The target is the bacterial flagellar assembly factor FliW: MSGNVRTVSTTRFGLLEVGDDAMVRFPKGIPAFEDHTEWAFVGEDDSPVKWLQSLKDGDVALPVCPPHLILPSYQAKLTADDLKIIEASSEDELGIMVVLTIPGNVAEMTANLRAPLIFNYIKQLGCQVILSNEEYSVRHRVFAPGVPEASPCGGGEGS

The starting binder is a nanobody, numbered sequentially along its chain: QVQLQESGGGLVQAGGSLRLSCTTSGFTLSNNVMSWFRQAPGEEREFVGAIAAIGGGTDYADSVKGRFTISRDNAKNTFYLQMNSLKTEDTAVYYCAKFEFRWEGNFYKLYIYWGQGTQVTVSS

Folding the sequences together gives this model.
Amino acid sequence: MSGNVRTVSTTRFGLLEVGDDAMVRFPKGIPAFEDHTEWAFVGEDDSPVKWLQSLKDGDVALPVCPPHLILPSYQAKLTADDLKIIEASSEDELGIMVVLTIPGNVAEMTANLRAPLIFNYIKQLGCQVILSNEEYSVRHRVFAPGVPEASPCGGGEGS
Amino acid sequence: QVQLQESGGGLVQAGGSLRLSCTTSGFTLSNNVMSWFRQAPGEEREFVGAIAAIGGGTDYADSVKGRFTISRDNAKNTFYLQMNSLKTEDTAVYYCAKFEFRWEGNFYKLYIYWGQGTQVTVSS
């Protein structure tokens, strides 16, 4: 079966070959990239962080991960208008990812929990949704060393 | 091969405390979402709390917030639930769970590995 394969020169991944099944369309784009409607997921299968690579601009790729890896109780309440953009039906399998900001000091990494990316994997459509939940931050600190942890990690004590 | 084994359950009076343990093998404890769930007779399995895979933050159901504490000891491959100020409605079988997000072609699929469960009974 000769599937369509696109080749994109990218800054992060070099020459990237993308098959039809790896592509995701954002009919309204993503804020700041409204005219970028075609994207692809890139990354190693075992990595929880994937890159959403723009197929329009090889310099644009967004690091994303499932928000539950950062905040296990995370819930996105979607509206009917949100679901219409991705043509969701009751039989479709939907996914959720959040965009990460990864600065030079990785300890300062943040996640945009207020505006997740919602995917209809069956129809290969995506959109970014702004949640009404005021408690979710656009700059949620992934590593919060100043916030008391409910459980200390490991047996080692800091000296 | 992922294995999860809960222990530490038992009978305790209301207002008391109990510590559950989940001994794990077959994966790196610090790299995974680990969670506690519970199930009372005739009820659906209920989320109790979890520790995040990234950042290590903890998260709890409203019904247990402030009373229950999740921790892990990566060197011992053990995941804990400290339960304080127990109430009769906390009576349930408690399950340790590992959440695994697998990339399958063009989407993430969630797989949950469950332990065998340990009974907690809170008497009035």
């Amino acid at each position: 079966m000769s599937g369509n394969v696109r080749t994109v020169s990218t800054t992060r991944f070099g020459l990237l070959e993308v098959g039809d099944d790896a592509m995701v369309r954002f009919p309204k784009g993503i804020p700041a990239f409204e005219d970028h409607t075609e994207w692809a997921f890139v990354g190693e299968d075992d990595s929880p962080v994937k890159w959403l690579q723009s197929l329009k601009d090889g310099d644009v790729a967004l690091p994303v991960c499932p928000p539950h890896l950062i905040l296990p109780s995370y819930q996105a309440k979607l509206t009917a208008d949100d679901l219409k953009i991705i043509e969701a039906s009751s039989e479709d399998e939907l996914g959720i990812m959040v965009v990460l900001t990864i600065p030079g000091n990785v300890a300062e990494m943040t996640a945009n929990l207020r505006a997740p990316l919602i995917f209809n994997y069956i129809k290969q459509l995506g959109c970014q949704v702004i949640l009404s939940n005021e408690e979710y931050s656009v700059r949620h600190r992934v590593f919060a060393p100043g916030v008391p942890e409910a459980s200390p990690c490991g047996g080692g004590e800091g000296s | 091969q992922v294995q999860l084994q809960e222990s530490g359950g038992g009978l305790v009076q209301a207002g008391g405390s109990l510590r559950l343990s989940c001994t794990t093998s077959g994966f790196t404890l610090s790299n995974n979402v680990m969670s506690w769930f519970r199930q009372a007779p005739g009820e659906e399995r209920e989320f109790v709390g979890a520790i995040a895979a990234i950042g290590g933050g903890t998260d709890y159901a409203d019904s247990v917030k402030g009373r229950f504490t999740i921790s892990r000891d990566n060197a011992k491959n053990t995941f804990y639930l400290q339960m304080n100020s127990l109430k009769t409605e906390d009576t349930a079988v408690y399950y340790c769970a590992k959440f695994e997000f697998r990339w399958e072609g063009n989407f993430y699929k969630l797989y949950i590995y469950w332990g065998q469960g340990t009974q907690v009974t809170v008497s009035s």

All structures and effects on binding described here are computed, and none has been measured in an experiment.

## Round 1: Y108F + L110E

In the binder's CDR3 loop, Tyr108 lies against FliW's Lys50, Pro66 and Met97, hydrogen bonding to Lys50 and the backbone of Ser47 and Pro48. Binder Leu110 has no lasting contact with the target.

The pair is predicted to be favorable for binding and enters the working design. Phe108 keeps only the packing on FliW's Pro66, and Glu110 finds no steady partner. The contacts don't explain the gain, though the tyrosine's hydrogen bonds may not have repaid the cost of taking its hydroxyl out of water.

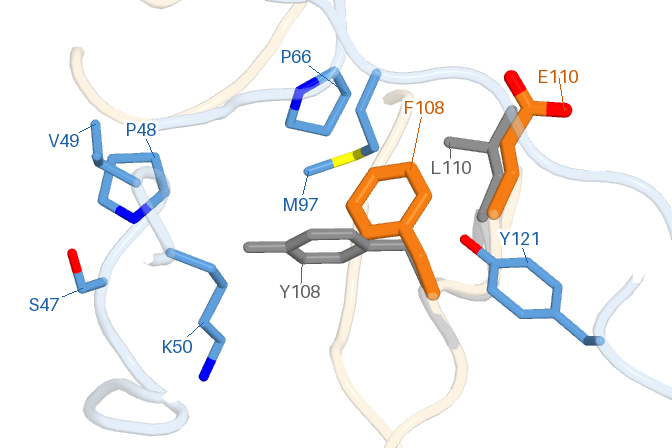
Y108F + L110E, with old side chains in gray, new ones in orange and FliW residues, including Lys50 and Pro66, in blue. Only one of the repeated predictions is pictured each time, with dashes for its possible hydrogen bonds; the text follows the consensus of the predictions, so the two can differ.

## Round 2: A52T + I54L

In CDR2, Ala52 touches FliW's Ile70 and Pro72. Binder Ile54 meets the target's Pro48, Leu69 and Val142, and bonds to Leu69 backbone to backbone.

One would expect this variant to bind more weakly than the working design, which stands. The binder shifts and picks up contacts elsewhere, but Thr52 loses FliW's Ile70 and Leu54 loses its Pro48. The backbone bond survives, so poorer side-chain fit may be the cause.

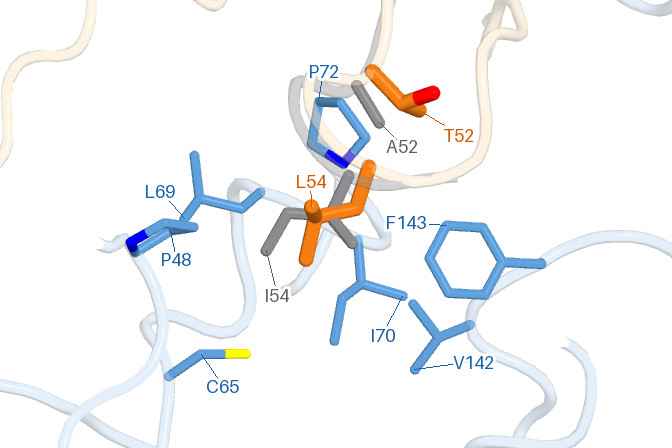
A52T + I54L near FliW's Leu69, Ile70, Pro72 and Val142.

## Round 3: D59T + F107Y

Asp59 in CDR2 hydrogen bonds to both the side chain and backbone of FliW's Ser73. Phe107 in CDR3 rests on the target's Tyr121.

The predicted grip on FliW loosens sharply, and the variant has no reliable bound position. Threonine is uncharged and probably cannot replace aspartate's carboxylate as a hydrogen bond acceptor, though Tyr107 may contribute too.

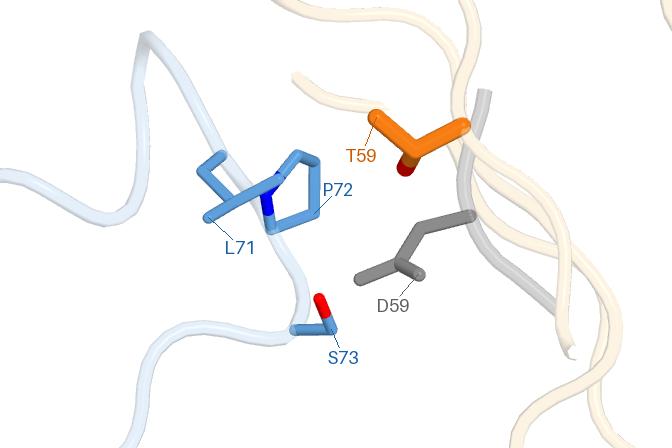
D59T beside FliW's Leu71, Pro72 and Ser73.

## Round 4: D59S + F108G

Asp59, the partner of FliW's Ser73, becomes serine, while Phe108 gives up the ring that touches the target's Pro66.

The computed effect is strongly unfavorable, and it is unclear where the binder would sit. Serine may be too short to reach its partner, and glycine offers no side chain to pack with.

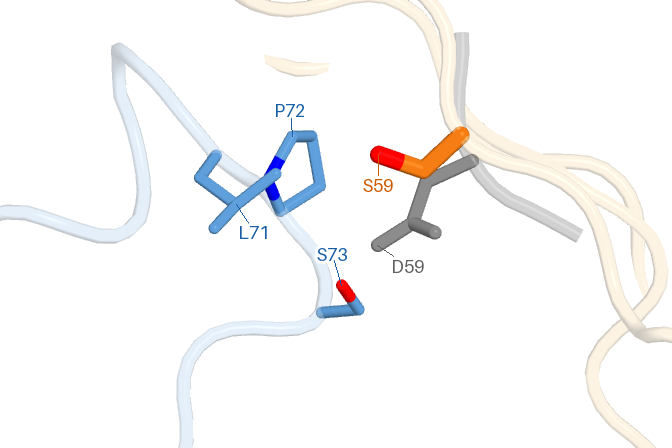
D59S with FliW's Leu71 through Ser73.

## Round 5: V33Q + D59L

Val33 in CDR1 sits against FliW's Leu69 and Pro72. It turns polar, while Asp59, bonded to the target's Ser73, turns hydrophobic.

This variant should bind far more weakly than the working design, according to the prediction. No convincing complex emerges. Both edits plausibly mismatch their surroundings: glutamine brings an amide to a greasy patch, and leucine's side chain cannot hydrogen bond.

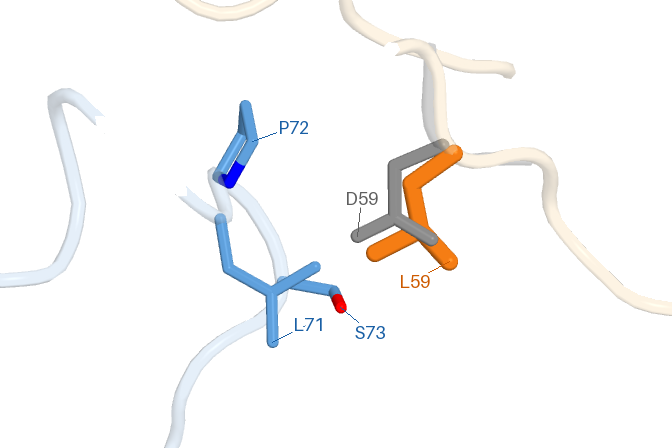
D59L, laid onto the earlier design's pose, near FliW's Leu71, Pro72 and Ser73.

## Round 6: F107G + F108W

These adjacent CDR3 rings have separate partners: Phe107 touches FliW's Tyr121, and Phe108 its Pro66.

The modeled grip tightens, and both edits join the working design. The binder repositions, with Trp108 spreading across FliW's Pro48, Lys50, Pro66 and Met97. Gly107 only grazes the target's Tyr121, and binder Asn106 moves its hydrogen bond from the backbone of FliW's Asp21 to that of Tyr121. Glycine's flexibility may let the neighboring ring settle in, but the two effects cannot be separated.

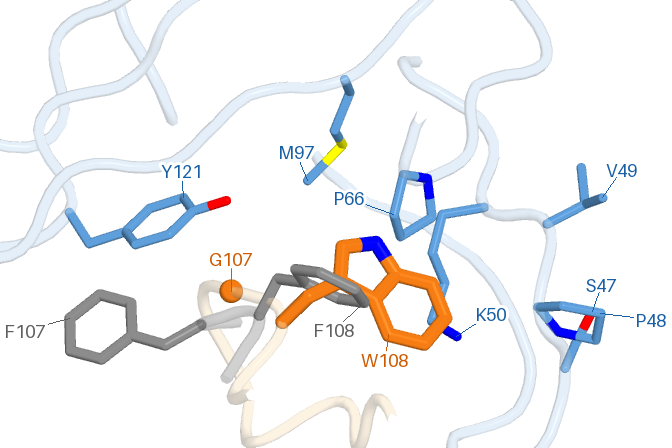
F107G + F108W among FliW's Pro48, Lys50, Pro66, Met97 and Tyr121.

## Round 7: A52L + G55D

Two small CDR2 residues grow. Ala52 is tucked against FliW's Ile70 and Pro72, while Gly55 just brushes its Val142 and Phe143.

For binding to FliW, the prediction is strongly unfavorable. Leu52 keeps the same partners and Asp55 bonds to the backbone of the target's Ala144, but binder Ala53 and Ile54 lose their backbone bonds to FliW's Leu69. The added bulk probably pries CDR2 away from that residue, a loss the new contacts don't offset.

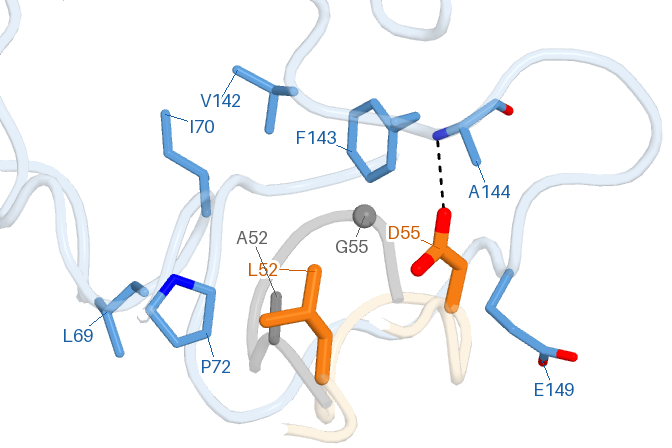
A52L + G55D near FliW's Leu69, Ile70, Pro72 and Ala144.

## Round 8: I54V + W108Y

Binder Ile54 contacts FliW's Pro48, Leu69 and Val142. Binder Trp108 covers the target's Pro48, Lys50, Pro66 and Met97.

One would expect much weaker binding than with the working design. Val54 keeps FliW's Leu69 but trades its other partners for Phe143. Tyr108 regains its original hydrogen bonds, which again suggests that they are worth little here, although the shorter valine could also account for the drop.

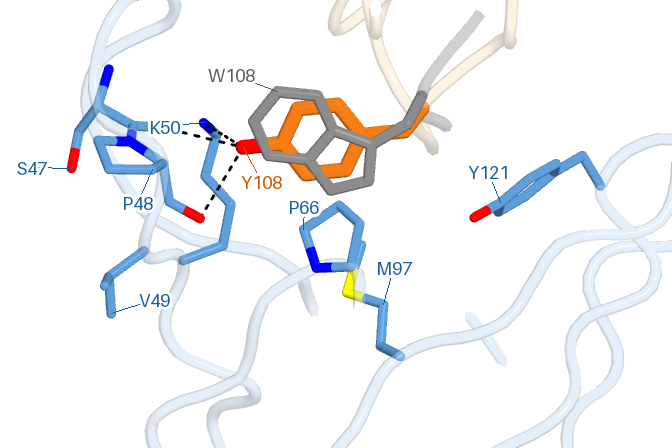
W108Y with FliW's Ser47, Pro48, Lys50, Pro66 and Met97.

## Round 9: V33W + G55R

Large side chains replace Val33, which leans on FliW's Leu69 and Pro72, and Gly55, which skims its Val142 and Phe143.

The predicted hold on the target becomes far looser, with no dependable binding geometry. Crowding at either site is a reasonable guess, but there are no trustworthy contacts to confirm it.

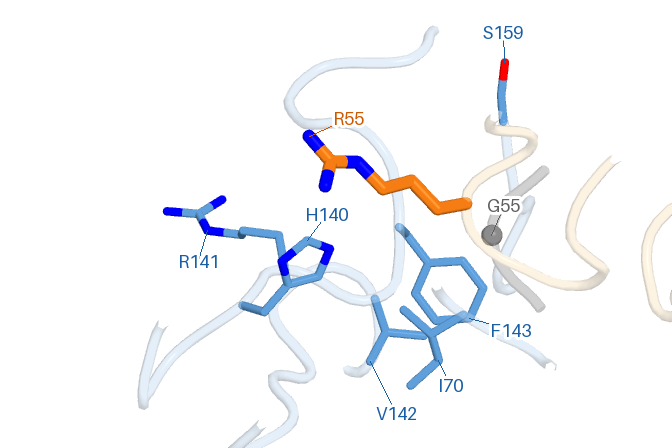
G55R near FliW's Ile70, Arg141, Val142 and Phe143.

## Round 10: F101Y + W108F

Phe101 in CDR3 lies on His68 and Leu69 in a FliW helix. Binder Trp108 spans the target's Pro48, Lys50, Pro66 and Met97.

The pair is computed to be favorable, and the working design takes both edits. Tyr101 keeps the helix contacts and also reaches FliW's Pro66. Phe108 retains all of tryptophan's partners, so the smaller ring seems sufficient. It covers more than it did in round 1, perhaps because Gly107 now sits beside it.

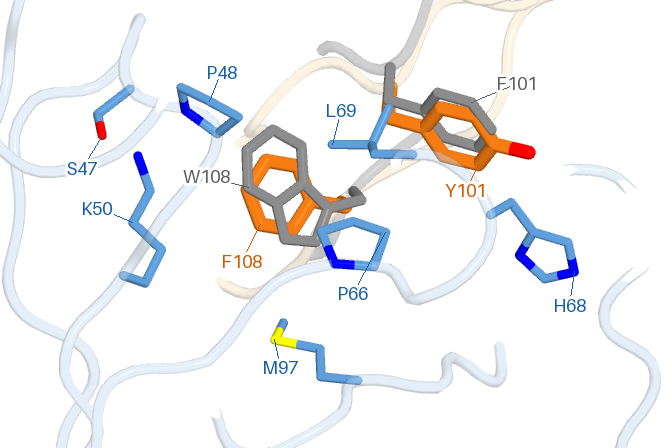
F101Y + W108F against FliW's Lys50, Pro66, His68, Leu69 and Met97.

## Round 11: A53I + Y101L

Ala53 in CDR2 touches FliW's Leu69 and shares a backbone hydrogen bond with it. Binder Tyr101 covers the target's Pro66, His68 and Leu69.

The variant is expected to bind far more weakly than the working design, and its placement is uncertain. Branched isoleucine may disturb the close backbone pairing, while leucine lacks an aromatic ring's broad face.

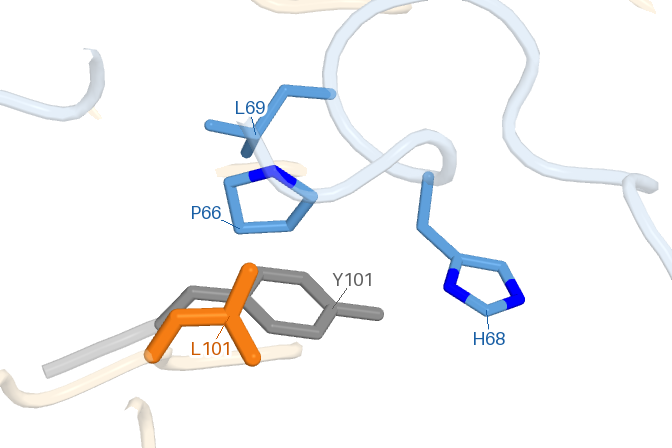
Y101L beside FliW's Pro66, His68 and Leu69.

## Round 12: W103Y + G107L

Trp103 in CDR3 nestles among FliW's Phe41, Asp45, Lys50 and Met97. Binder Gly107 hardly reaches the target's Tyr121.

The computed grip slackens greatly. Tyr103 loses FliW's Phe41 and Asp45, while Leu107 presses on its Tyr121. The binder shifts, breaking Asn106's bond to the target's Tyr121 backbone and Lys109's salt bridge to its Glu93. A smaller ring and a less flexible loop may both hurt.

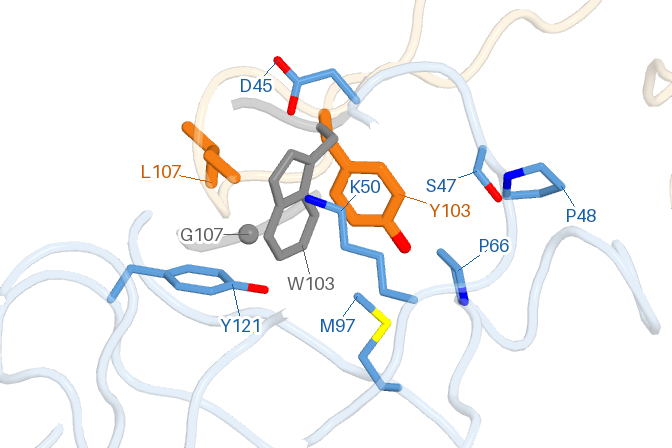
W103Y + G107L near FliW's Asp45, Lys50, Met97 and Tyr121.

## Round 13: W103F + G107F

Phenylalanine now replaces both Trp103, in the FliW patch around Phe41 and Met97, and Gly107, at the edge of the target's Tyr121.

The modeled effect is strongly unfavorable. Phe103 loses FliW's Met97, and although Phe107 meets its Tyr121, the binder moves and Asn106 again loses its bond there. Tyrosine and phenylalanine each seem too small to span the patch that tryptophan covers.

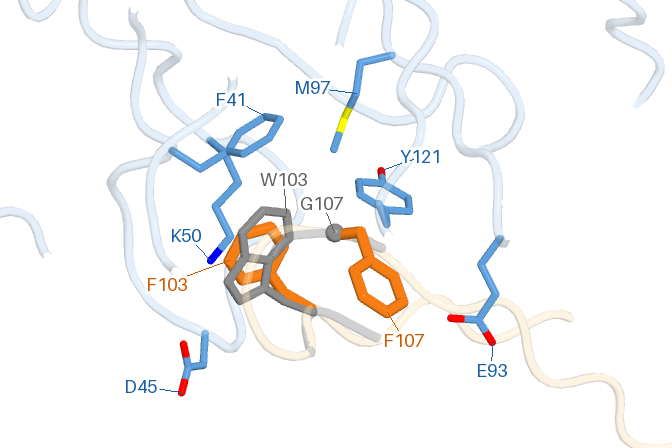
W103F + G107F with FliW's Phe41, Asp45, Lys50, Met97 and Tyr121.

## Round 14: A52L + W103F

Ala52, against FliW's Ile70 and Pro72, gets larger. Trp103, against its Phe41, Asp45, Lys50 and Met97, gets smaller.

One would expect this variant to bind far less tightly than the working design. It finds no well-defined position on FliW. Each edit has already appeared in a losing pair, and together they may crowd CDR2 while leaving CDR3 underpacked.

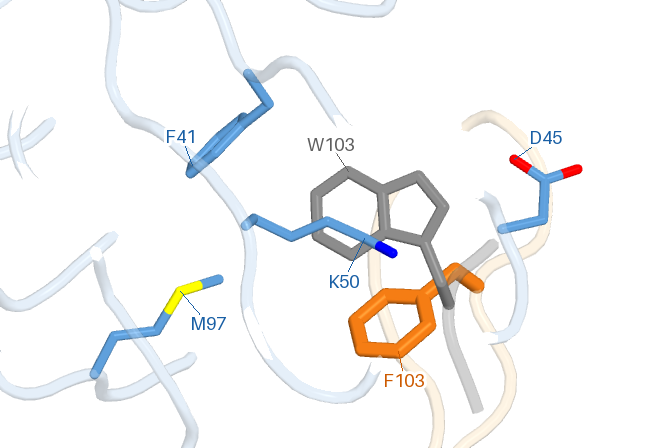
W103F, laid onto the earlier design's pose, among FliW's Phe41, Asp45, Lys50 and Met97.

## Round 15: G55A + Y101T

Gly55, in glancing contact with FliW's Val142 and Phe143, gains a methyl group. Tyr101 loses the ring that rests on the target's Pro66, His68 and Leu69.

The predicted grip weakens drastically, leaving no credible bound arrangement. Lost aromatic packing would fit round 11, though CDR2 may also need glycine's backbone freedom.

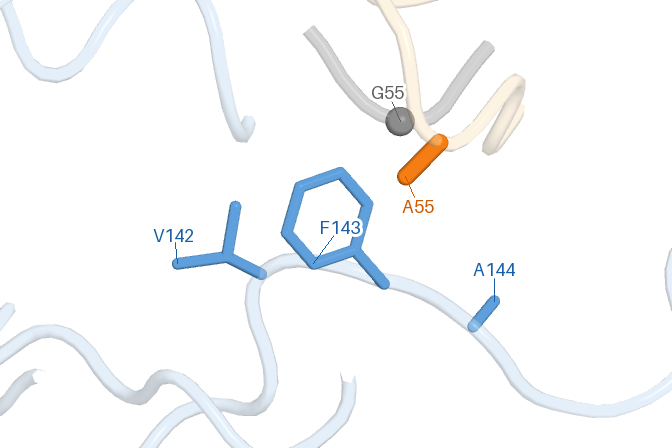
G55A beside FliW's Val142, Phe143 and Ala144.

## Round 16: N31L + G105P

Asn31 in CDR1 makes no persistent contact with FliW, and Gly105 in CDR3 only skirts the target's Asp21 and Ala22.

The edits are predicted to be highly unfavorable, and the binder cannot be placed reliably. The old contacts don't explain this. Proline's rigid backbone might distort the loop that carries Trp103 and Phe108.

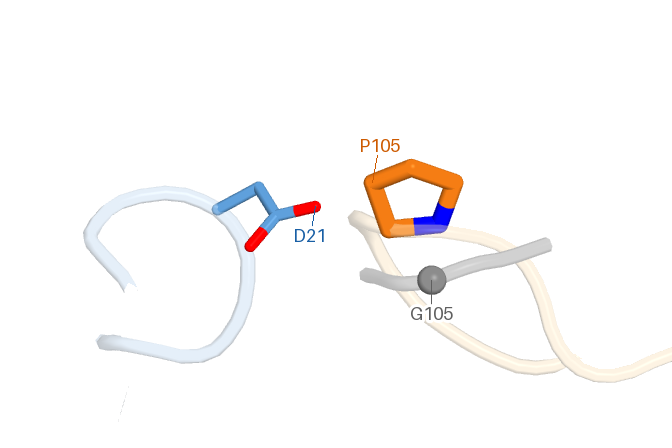
G105P, laid onto the earlier design's pose, near FliW's Asp21.

## Round 17: D59S + F108V

Binder Asp59 touches FliW's Leu71 and hydrogen bonds to its Ser73. Binder Phe108 lies across the target's Pro48, Lys50, Pro66 and Met97.

Much weaker binding is expected than for the working design. In the shifted complex, Ser59 scarcely reaches FliW's Pro72 and Ser73. Val108 gains a backbone hydrogen bond to the target's Tyr121 but loses its Pro48 and Lys50. Both replacements look too short for their sites.

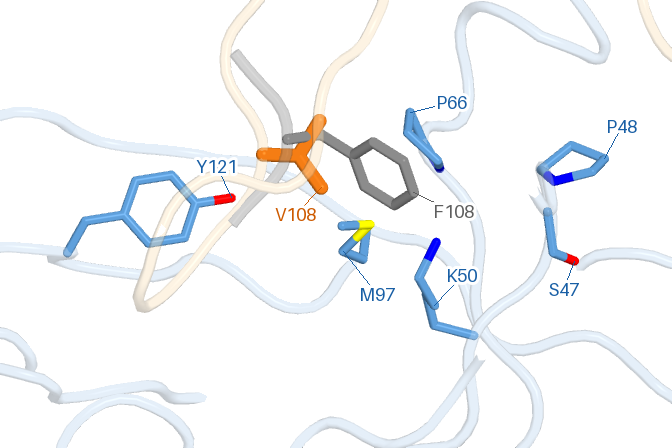
F108V among FliW's Pro48, Lys50, Pro66, Met97 and Tyr121.

## Round 18: W103S + G105R

Trp103 gives up the ring that contacts FliW's Phe41, Asp45, Lys50 and Met97. Gly105, at the fringe of the target's Asp21 and Ala22, takes on a positive charge.

The modeled grip loosens severely. The binder shifts, with Ser103 touching FliW's Asp45 and hydrogen bonding to its Lys50, and Arg105 forming a salt bridge to its Asp21. These polar gains apparently cannot replace tryptophan's packing, and losing glycine may add to the cost.

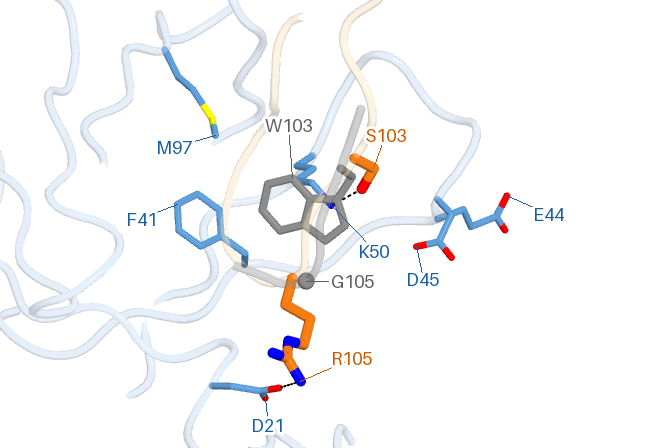
W103S + G105R near FliW's Asp21, Phe41, Asp45, Lys50 and Met97.

## What FliW wants from a binder

The best design is the one from round 10, carrying F101Y + F107G + Y108F + L110E. It is predicted to bind far better than the starting nanobody, and its interface is modeled with confidence.

Its sequence is: QVQLQESGGGLVQAGGSLRLSCTTSGFTLSNNVMSWFRQAPGEEREFVGAIAAIGGGTDYADSVKGRFTISRDNAKNTFYLQMNSLKTEDTAVYYCAKFEYRWEGNGFKEYIYWGQGTQVTVSS

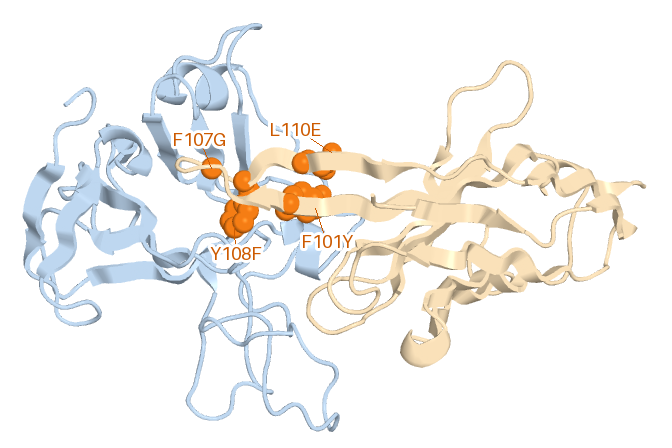
The final complex, with FliW in pale blue, the binder in pale orange and side chains that differ from the start as orange spheres.

Because the edits came in pairs, lessons about single positions are inferences. In CDR3, the predictions favor broad aromatic packing: Tyr101 on FliW's Pro66, His68 and Leu69; Trp103 on its Phe41, Asp45, Lys50 and Met97; and Phe108 on its Pro48, Lys50, Pro66 and Met97. Tryptophan also serves at 108. Glycines at 105 and 107 probably let the loop present these rings, supported by Asn106's bond to the target's Tyr121 backbone and Lys109's salt bridge to its Glu93.

Elsewhere, they favor a close fit. The binder's compact, nonpolar Val33, Ala50 and Ala52 gather around FliW's Pro72, and its Ala53 and Ile54, followed by Gly55, bond to the backbone of the target's Leu69. Binder Asp59 supplies a carboxylate for FliW's Ser73, and every variant replacing it fares far worse.

The predictions argue against adding bulk at binder positions 33, 52, 53 and 55, shrinking Trp103, removing the rings at 101 or 108, returning tyrosine to 108, or replacing Gly105 or Gly107. They favor preserving aromatic coverage, backbone pairing and Asp59 over collecting new polar contacts at their expense.